Researcher: The target is a polyketide cyclase/dehydrase from Bacteroidota, and the sequence may be one domain of it. The site is a chemical mix: a greasy helix with an exposed tryptophan, methionines on a neighbouring strand and loop, and basic side chains scattered around them. A binder has to cover the grease without leaving the charges unanswered. The starting point is a 64-residue minibinder.

Target: MKNCLLGIILYLTWCIPYPLAQTLDQVNWPAGFSPKESSIYVENQIDIQAPPGKVWQELIQAEDWPSWYYGASEVQILGETPGKRLGEGSLFSWKTMGMVFTSAVLAFDPEAQLSWISKKKSIQGFHVWRIIATDTGCRVITAESQNGWLTRMEKLFQPKKLYNQHADWLQLLKERVEPKDTFATIPDPNCP

Starting binder: MKKKYTEKEKDEILEEIRKEALEDFNLWLKYNNPDGKDPVFVKAATAVKKIFVKEDLAETRAEL

Structure prediction before any mutation:
Amino acid sequence: MKNCLLGIILYLTWCIPYPLAQTLDQVNWPAGFSPKESSIYVENQIDIQAPPGKVWQELIQAEDWPSWYYGASEVQILGETPGKRLGEGSLFSWKTMGMVFTSAVLAFDPEAQLSWISKKKSIQGFHVWRIIATDTGCRVITAESQNGWLTRMEKLFQPKKLYNQHADWLQLLKERVEPKDTFATIPDPNCP
Amino acid sequence: MKKKYTEKEKDEILEEIRKEALEDFNLWLKYNNPDGKDPVFVKAATAVKKIFVKEDLAETRAEL
């Protein structure tokens, strides 16, 4: 009787995603950008049937994001290596939310964590990706915390937009890295 | 590192922040309401223009 209840509790805990904040405990949040401090915080995850390394390579090839993700355009890695990969301390310019940002890579842990900070006077954002190996591939978590007066307008008029865009980003990443033959006979209506 | 701004310098900095903020707001409006027809965003634009005359000046000035 006790053994059956203990087994059910452990199973439910194991099958229910543990709070995503716990999987992000190792994130070094910049001052003011922790989930509790920020004006907006969104967190999304997806399971991907591909190795962590394939996911990592797509994330760090930031100039290619516009070819598969509608939320990014005009991405340019600044410095000597145009068209190259993000690295530790990389700066990149890109258009998102209709505005041009310059972003700086903060965490760069190959196949495990990528983060950057983006600042304008009207919006400041910290974005973090975690990749966690699983038996069937990996779990990818993306989270963003935002501050600024335009973030308050976004929250008031578009409260679900950032969450939905990040859900789309994860789904499009999944479709990009997973084997095509598994889904070749079923068109994805969201894939351009 | 911690330069003390004159009142004139604070006024110039606040005006630059106001101009940049209004530019960003207009880009945000165009991104979310490109045809100009969504009445929610039209109402937001009117409200924000009134607020931009006054809002955040005192708080931002204190940060300078």
């Amino acid at each position: 009787m006790k053994n059956c209840l203990l087994g059910i509790i452990l199973y439910l805990t194991w099958c229910i995603p543990y709070p995503l904040a716990q999987t992000l405990d190792q994130v070094n949040w910049p001052a003011g950008f922790s989930p509790k401090e920020s004006s907006i915080y969104v967190e999304n995850q997806i399971d991907i049937q591909a190795p962590p390394g394939k996911v990592w390579q797509e994330l760090i090839q930031a100039e290619d994001w516009p070819s598969w993700y509608y939320g990014a355009s005009e991405v340019q890695i600044l410095g000597e290596t145009p068209g190259k990969r993000l690295g530790e301390g990389s700066l990149f310019s890109w258009k998102t939310m209709g505005m041009v940002f310059t972003s700086a890579v903060l965490a760069f842990d190959p196949e495990a964590q990528l983060s950057w900070i983006s600042k304008k006077k009207s919006i400041q954002g910290f974005h973090v990706w975690r990749i966690i190996a699983t038996d069937t591939g990996c779990r990818v978590i993306t989270a963003e915390s935002q501050n600024g007066w335009l973030t308050r307008m976004e929250k008031l008029f578009q409260p679900k937009k950032l969450y939905n865009q990040h859900a789309d980003w994860l789904q499009l990443l999944k479709e990009r890295v997973e084997p095509k033959d598994t889904f070749a006979t079923i068109p994805d209506p969201n894939c351009p | 590192m911690k330069k003390k701004y004159t009142e004139k310098e604070k006024d110039e900095i606040l005006e630059e922040i106001r101009k940049e903020a209004l530019e960003d707001f207009n880009l945000w409006l165009k991104y979310n309401n490109p045809d100009g027809k969504d009445p929610v965003f039209v109402k937001a634009a009117t409200a924000v223009k009134k607020i931009f005359v006054k809002e955040d000046l005192a708080e931002t000035r204190a940060e300078l």

Modeller: On the target, the greasy part is Trp149, Leu150, Met153, Leu156 and Phe157, with Met97 and Met99 nearby. Arg152, Lys120, Lys121 and Lys161 supply positive charge, and Glu154 is a lone acid among them. Every binding label here comes from scoring the interfaces of predicted structures, so both structures and outcomes are computed, not measured. For the starting binder, the predictions don't settle on any one way of docking.

Researcher: Start with D24G, in the binder's first helix. Could it give the binder a tighter hold on the target?

Modeller: With no settled docking, nothing can be said about what Asp24 touches. No, a looser hold is predicted. Gly24 has no dependable contacts either, so the interface can't explain the drop. One possible reason is that glycine loosens helices. Asp24 stays.

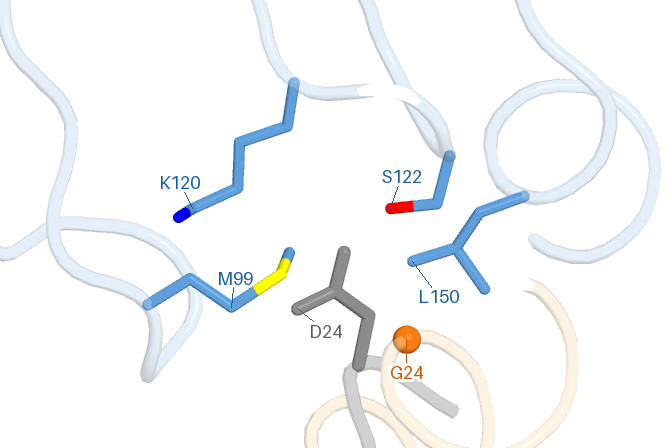
D24G, with the old side chain in gray, the new one in orange and the target's Met99, Lys120, Ser122 and Leu150 in blue. In every panel, a dashed line is a polar contact in that particular model; the text goes by what most predictions agree on, which may be fewer bonds.

Researcher: Next, K43E/A44P/F52L, all in the binder's second helix. Relative to the running best, is this variant a tighter or a looser binder of the target?

Modeller: The contacts of Lys43, Ala44 and Phe52 are equally unknown. Neither, by the prediction; affinity matches the reference. The new side chains gain no reliable contacts, and three substitutions made together can't be separated. The starting binder remains the running best.

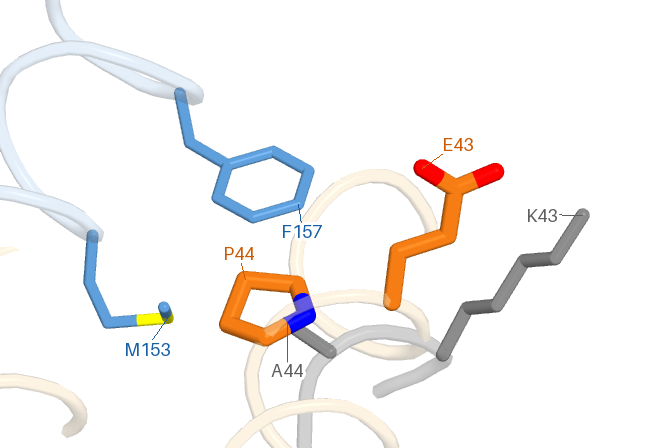
A44P and K43E, near the target's Met153 and Phe157.

Researcher: I'm deciding whether to order the I17V variant, a small trim in the first helix. Does it bind the target better or worse than the running best?

Modeller: Ile17 has no assigned contact so far. Neither; it's predicted to bind about the same. Val17 doesn't bring a settled docking. Both side chains are greasy and similar in size, which may be why little changes. Ile17 is kept.

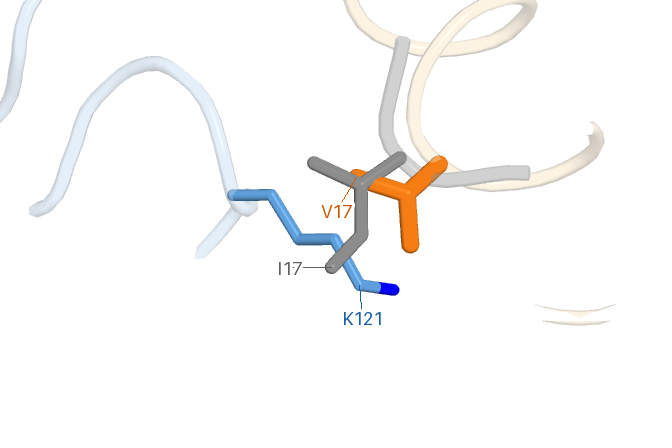
I17V, with the target's Lys121.

Researcher: How does A21F, a much bigger change in the same helix, alter affinity for the target?

Modeller: Ala21 also starts without a known partner. The substitution probably leaves affinity unchanged, on the computed ranking. Phe21 adds a large aromatic ring, but the docking is still unsettled, so its contacts can't say why the ring makes no difference. Ala21 stays.

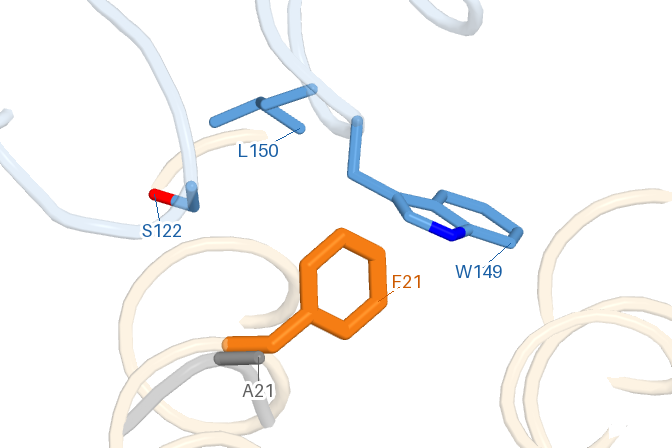
A21F, with the target's Ser122, Trp149 and Leu150.

Researcher: Claim: the Y31D/K37D/F52I variant and the running best bind the target about equally. Residue 31 is near the end of the first helix, 37 is in the loop and 52 is in the second helix. True or false?

Modeller: None of the three old residues has a known contact. False; the variant is predicted to bind better. The docking now settles. Asp31 packs against Met97 and Gly98 and forms a salt bridge with Lys161, Ile52 packs on Trp149, and Asp37 has no lasting contact with the target. An acid facing a lysine is a sensible match, but the substitutions came together, so none can be given the credit. All three carry forward.

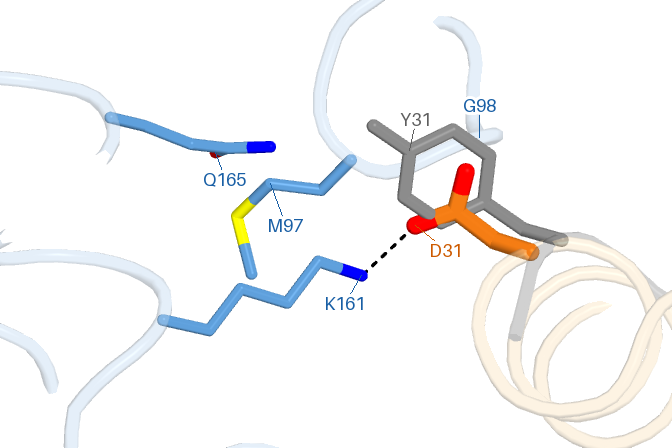
Y31D, with the target's Met97, Gly98, Lys161 and Gln165.

Researcher: On that new running best, what does Trp28 touch, and what is the binding consequence of the W28H variant?

Modeller: Trp28, in the first helix, lies against the target's Leu150, Met153, Glu154 and Phe157 and hydrogen-bonds to Glu154. In summary, strongly reduced binding is predicted. With His28 the docking is no longer settled, so no new contacts can be listed. Histidine is smaller and more polar, and probably can't cover the same greasy surface. Trp28 stays.

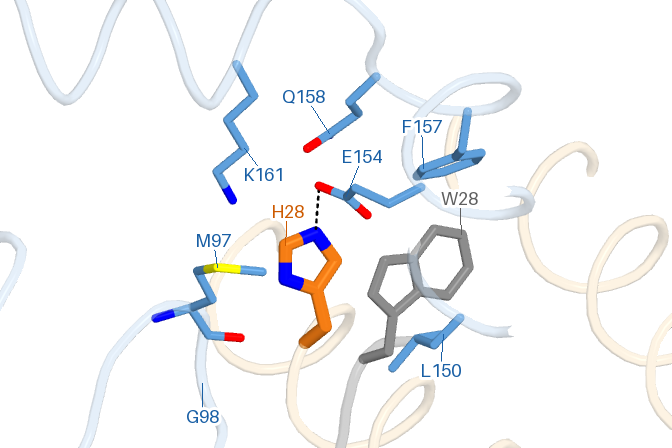
W28H, with the target's Met97, Gly98, Leu150, Glu154, Phe157, Gln158 and Lys161.

Researcher: Back to position 21, now that there is a docking to examine. Could A21S give the binder a tighter hold?

Modeller: Ala21 makes only slight contact with the target's Trp149. No, the hold is predicted to stay similar. Ser21 grazes the same tryptophan just as lightly. The two side chains are close in size, so a small effect is reasonable. Ala21 is retained.

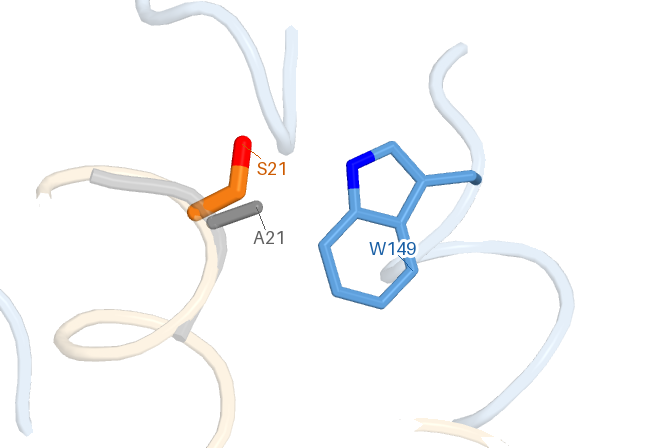
A21S, with the target's Trp149.

Researcher: Then F25W/W28Y/A44F, which changes three residues facing the target. Relative to the running best, is this variant a tighter or a looser binder?

Modeller: Phe25 packs on Trp149, Ala44 on Phe157, and Trp28 on Leu150, Met153, Glu154 and Phe157, with its hydrogen bond to Glu154. Looser, and by a wide margin, in the predictions. The settled docking disappears, along with any contacts to compare. Loss of the large Trp28 side chain may contribute, but this variant can't separate the three effects. None is carried forward.

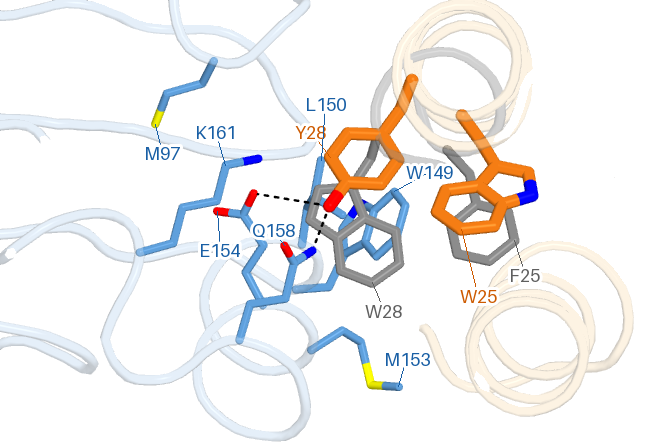
W28Y and F25W, with the target's Met97, Trp149, Leu150, Met153, Glu154, Gln158 and Lys161.

Researcher: I'm deciding whether to order the W28I variant, which keeps position 28 greasy but not aromatic. Does it bind better or worse than the running best?

Modeller: The residue being replaced is the same Trp28, with the same four neighbours and the bond to Glu154. Worse; binding is predicted to drop sharply. Ile28 leaves no settled docking. Isoleucine is greasy but much smaller and can't form a side-chain hydrogen bond, so grease alone is probably not enough here. Trp28 stays.

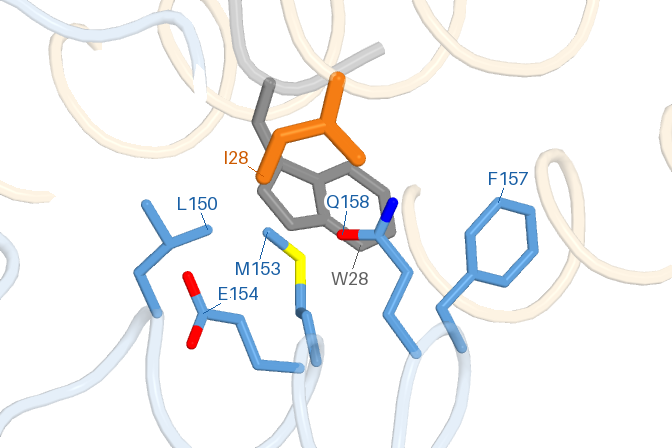
W28I, with the target's Leu150, Met153, Glu154, Phe157 and Gln158.

Researcher: How does D31E change affinity for the target? Asp31 currently packs on Met97 and Gly98 and pairs with Lys161.

Modeller: It probably leaves affinity unchanged, by the computed ranking. Glu31 keeps both packing contacts and the salt bridge to Lys161. The charge is the same and the side chain only slightly longer, which likely explains the tie. The running best keeps Asp31.

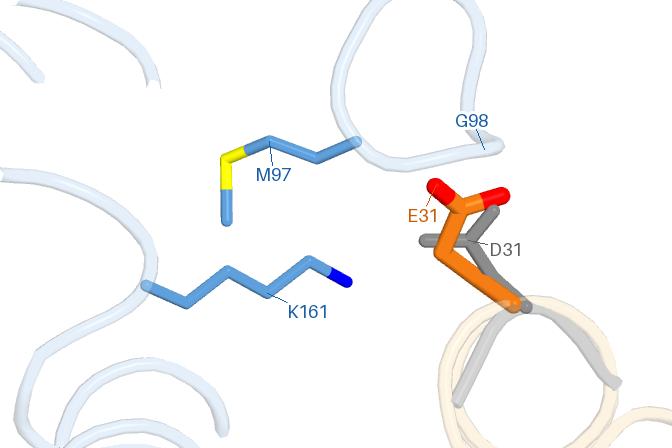
D31E, the old binder laid onto the new pose, with the target's Met97, Gly98 and Lys161.

Researcher: Claim: the K49Y variant and the running best bind the target about equally. True or false?

Modeller: Lys49, in the second helix, has no lasting contact with the target. False; the variant is predicted to bind better, by a large step. Tyr49 packs on Trp149 and Met153. Around it, Phe25 shifts from Trp149 to Met153, Asn32 gains Gln158, Ala45 gains Phe157, and Val40 loses Phe157. The likely reason is that an aromatic ring suits this greasy patch better than a charged lysine. K49Y carries forward.

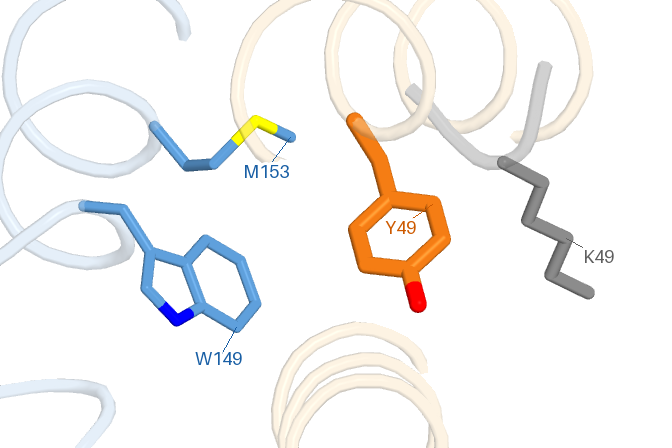
K49Y, the old binder laid onto the new pose, with the target's Trp149 and Met153.

Researcher: With Tyr49 in place, summarise the binding consequence of the L27Q/Y49F/D56N variant.

Modeller: Leu27 packs on Met99, Tyr49 on Trp149 and Met153, and Asp56 on Trp149 while pairing with Lys121. Reduced binding is predicted. Gln27 only grazes Gly98 and Met99, Phe49 keeps both of tyrosine's neighbours, and Asn56 loses the salt bridge and most of its packing. Weaker contacts at 27 and 56 could account for the drop, but the shares can't be divided. All three old residues stay.

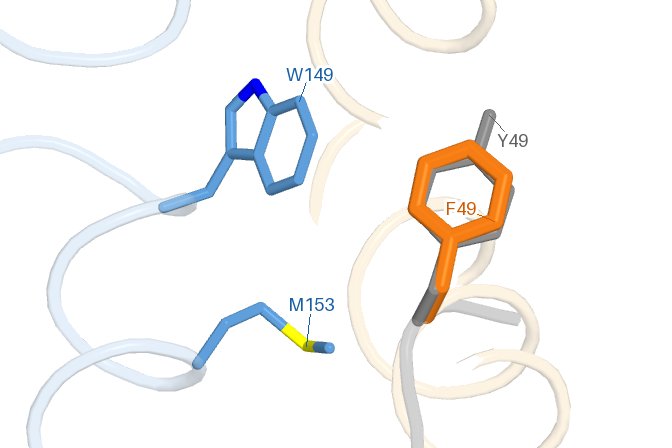
Y49F, with the target's Trp149 and Met153.

Researcher: Could W28F/D31Y/Y49I give the binder a tighter hold on the target?

Modeller: Trp28 packs on Leu150, Met153 and Phe157 and hydrogen-bonds to Glu154; Asp31 has Met97, Gly98 and the Lys161 salt bridge; Tyr49 has Trp149 and Met153. No, a far looser hold is predicted. Yet Phe28 still packs on the same residues and on Glu154, though without the hydrogen bond. Tyr31 packs on Met97, Gly98 and Lys161, bonds to Lys161 through its backbone and also hydrogen-bonds to Gln165. Ile49 keeps both neighbours. Elsewhere, Asp24 moves from Met99 to Trp149, Asn32 swaps a hydrogen bond with Gln158 for one with Glu154, and Asp56 leaves Trp149. The lost Lys161 salt bridge may matter, but so large a fall isn't explained by the contacts. Nothing carries forward.

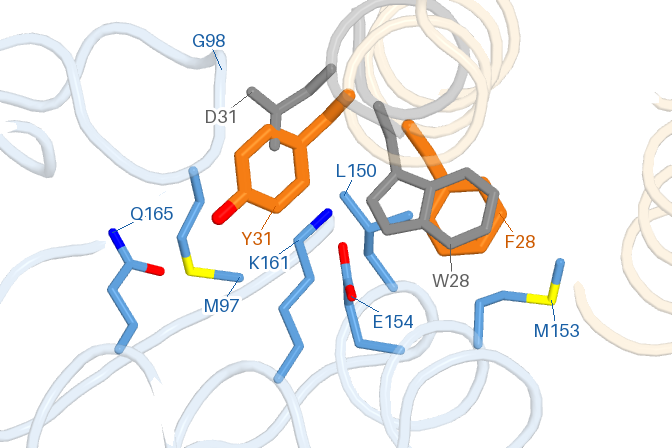
W28F and D31Y, with the target's Met97, Gly98, Leu150, Met153, Glu154, Lys161 and Gln165.

Researcher: Now A44Y alone, replacing an alanine that packs on Phe157. Relative to the running best, is this variant a tighter or a looser binder?

Modeller: Neither; predicted affinity matches the reference. Tyr44 packs on Phe157 as well. The larger ring reaches no additional target residue, which may be why its size brings no gain. Ala44 is kept.

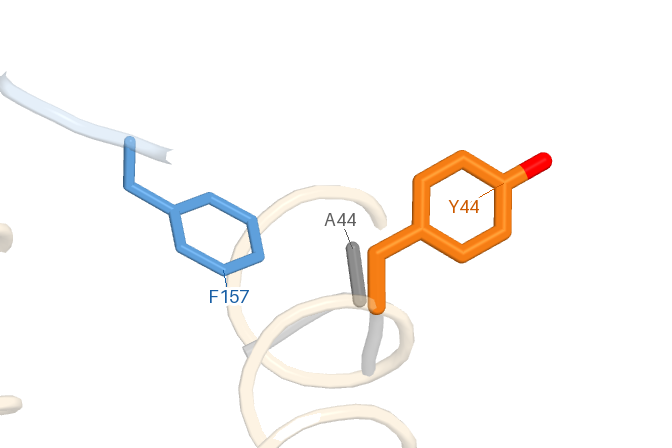
A44Y, with the target's Phe157.

Researcher: I'm deciding whether to order the V48A variant. Val48, in the second helix, packs on Met153 and Phe157. Does the variant bind better or worse than the running best?

Modeller: Better; binding is predicted to improve. Ala48 touches the same two residues, so the contact list doesn't explain the gain. A smaller side chain may simply fit more comfortably there. V48A joins the running best.

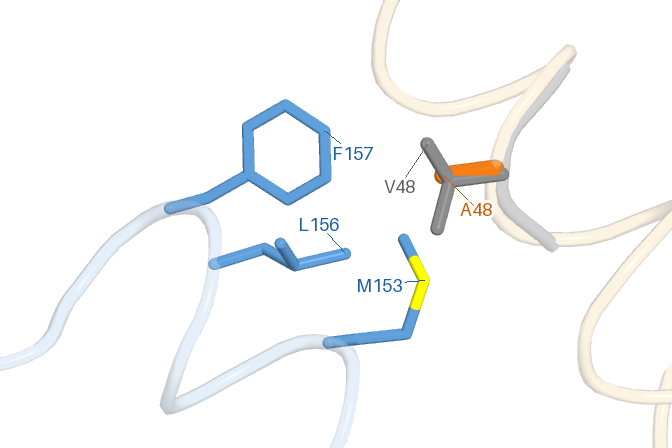
V48A, with the target's Met153, Leu156 and Phe157.

Researcher: How does I52F change affinity? It restores the starting residue at a position that now packs on Trp149, Arg152 and Met153.

Modeller: It probably leaves affinity unchanged, according to the predictions. Phe52 keeps those three neighbours and adds Leu156. Elsewhere, Asp56 pairs with Lys121, and Thr60 packs on and hydrogen-bonds to that lysine. Why these additions bring no advantage isn't clear from the contacts. Ile52 stays.

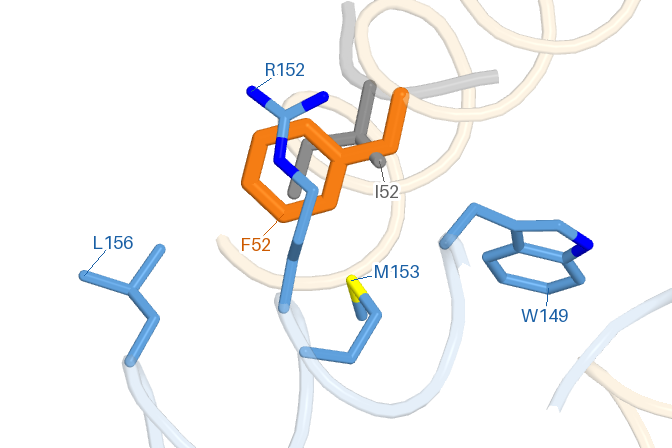
I52F, with the target's Trp149, Arg152, Met153 and Leu156.

Researcher: Claim: the D56H variant and the running best bind the target about equally. Asp56 packs on Trp149 near the end of the second helix. True or false?

Modeller: True, about equally, as predicted. His56 still packs on Trp149, and the binder's Glu20 gains a salt bridge with Lys121. The preserved packing probably explains the tie. Asp56 stays.

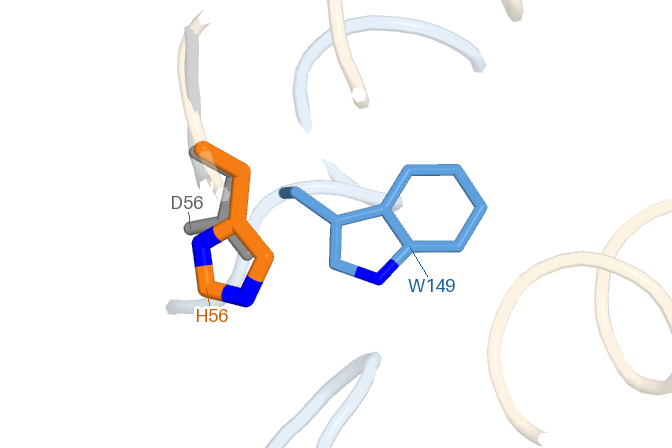
D56H, with the target's Trp149.

Researcher: Where does that leave the best design?

Modeller: It is the running best with Y31D, K37D, F52I, K49Y and V48A, and it is predicted to bind far better than the starting binder.

Final binder: MKKKYTEKEKDEILEEIRKEALEDFNLWLKDNNPDGDDPVFVKAATAAYKIIVKEDLAETRAEL

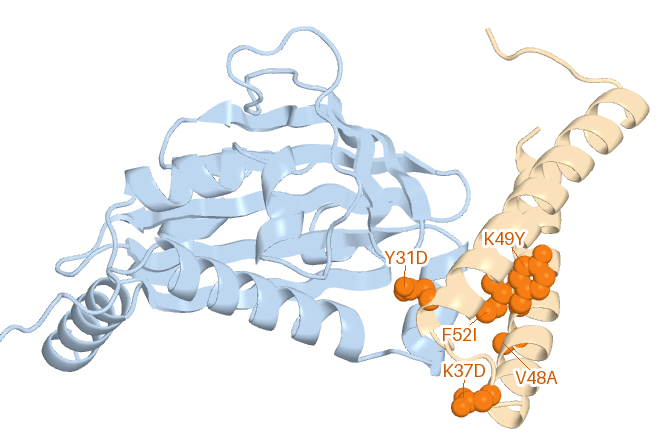
The whole final complex, target in pale blue and binder in pale orange, with the side chains that differ from the start as orange spheres.

Researcher: So what does this target want from a binder?

Modeller: The predictions favor two helices that cover the Trp149 to Phe157 stretch with grease and place acids near its basic neighbours. Trp28 is the clearest anchor: His or Ile alone costs a great deal, and the variants containing Tyr or Phe there also fall far, though in company. Position 49 favors an aromatic ring over lysine; Phe and Ile keep tyrosine's contacts, but were tried only within losing combinations.

Position 31 suits an acid facing Lys161, and Asp and Glu do equally well. Asp24 is worth keeping, since glycine is predicted to be worse; in the final model it pairs with Lys120 and hydrogen-bonds to Ser122. Glu55 pairs with Arg152, but was never varied.

Position 48 prefers small Ala to Val. Others are more forgiving: 52 takes Ile or Phe, 44 takes Ala or Tyr, 21 takes Ala or Ser, and 56 takes Asp or His. Leu27 packs on Met99, and a polar Gln there looks risky, though it was tested only alongside other changes. Above all, avoid shrinking Trp28 or leaving a lysine at 49 against the greasy patch, and don't assume that a bigger side chain or a longer contact list means tighter predicted binding.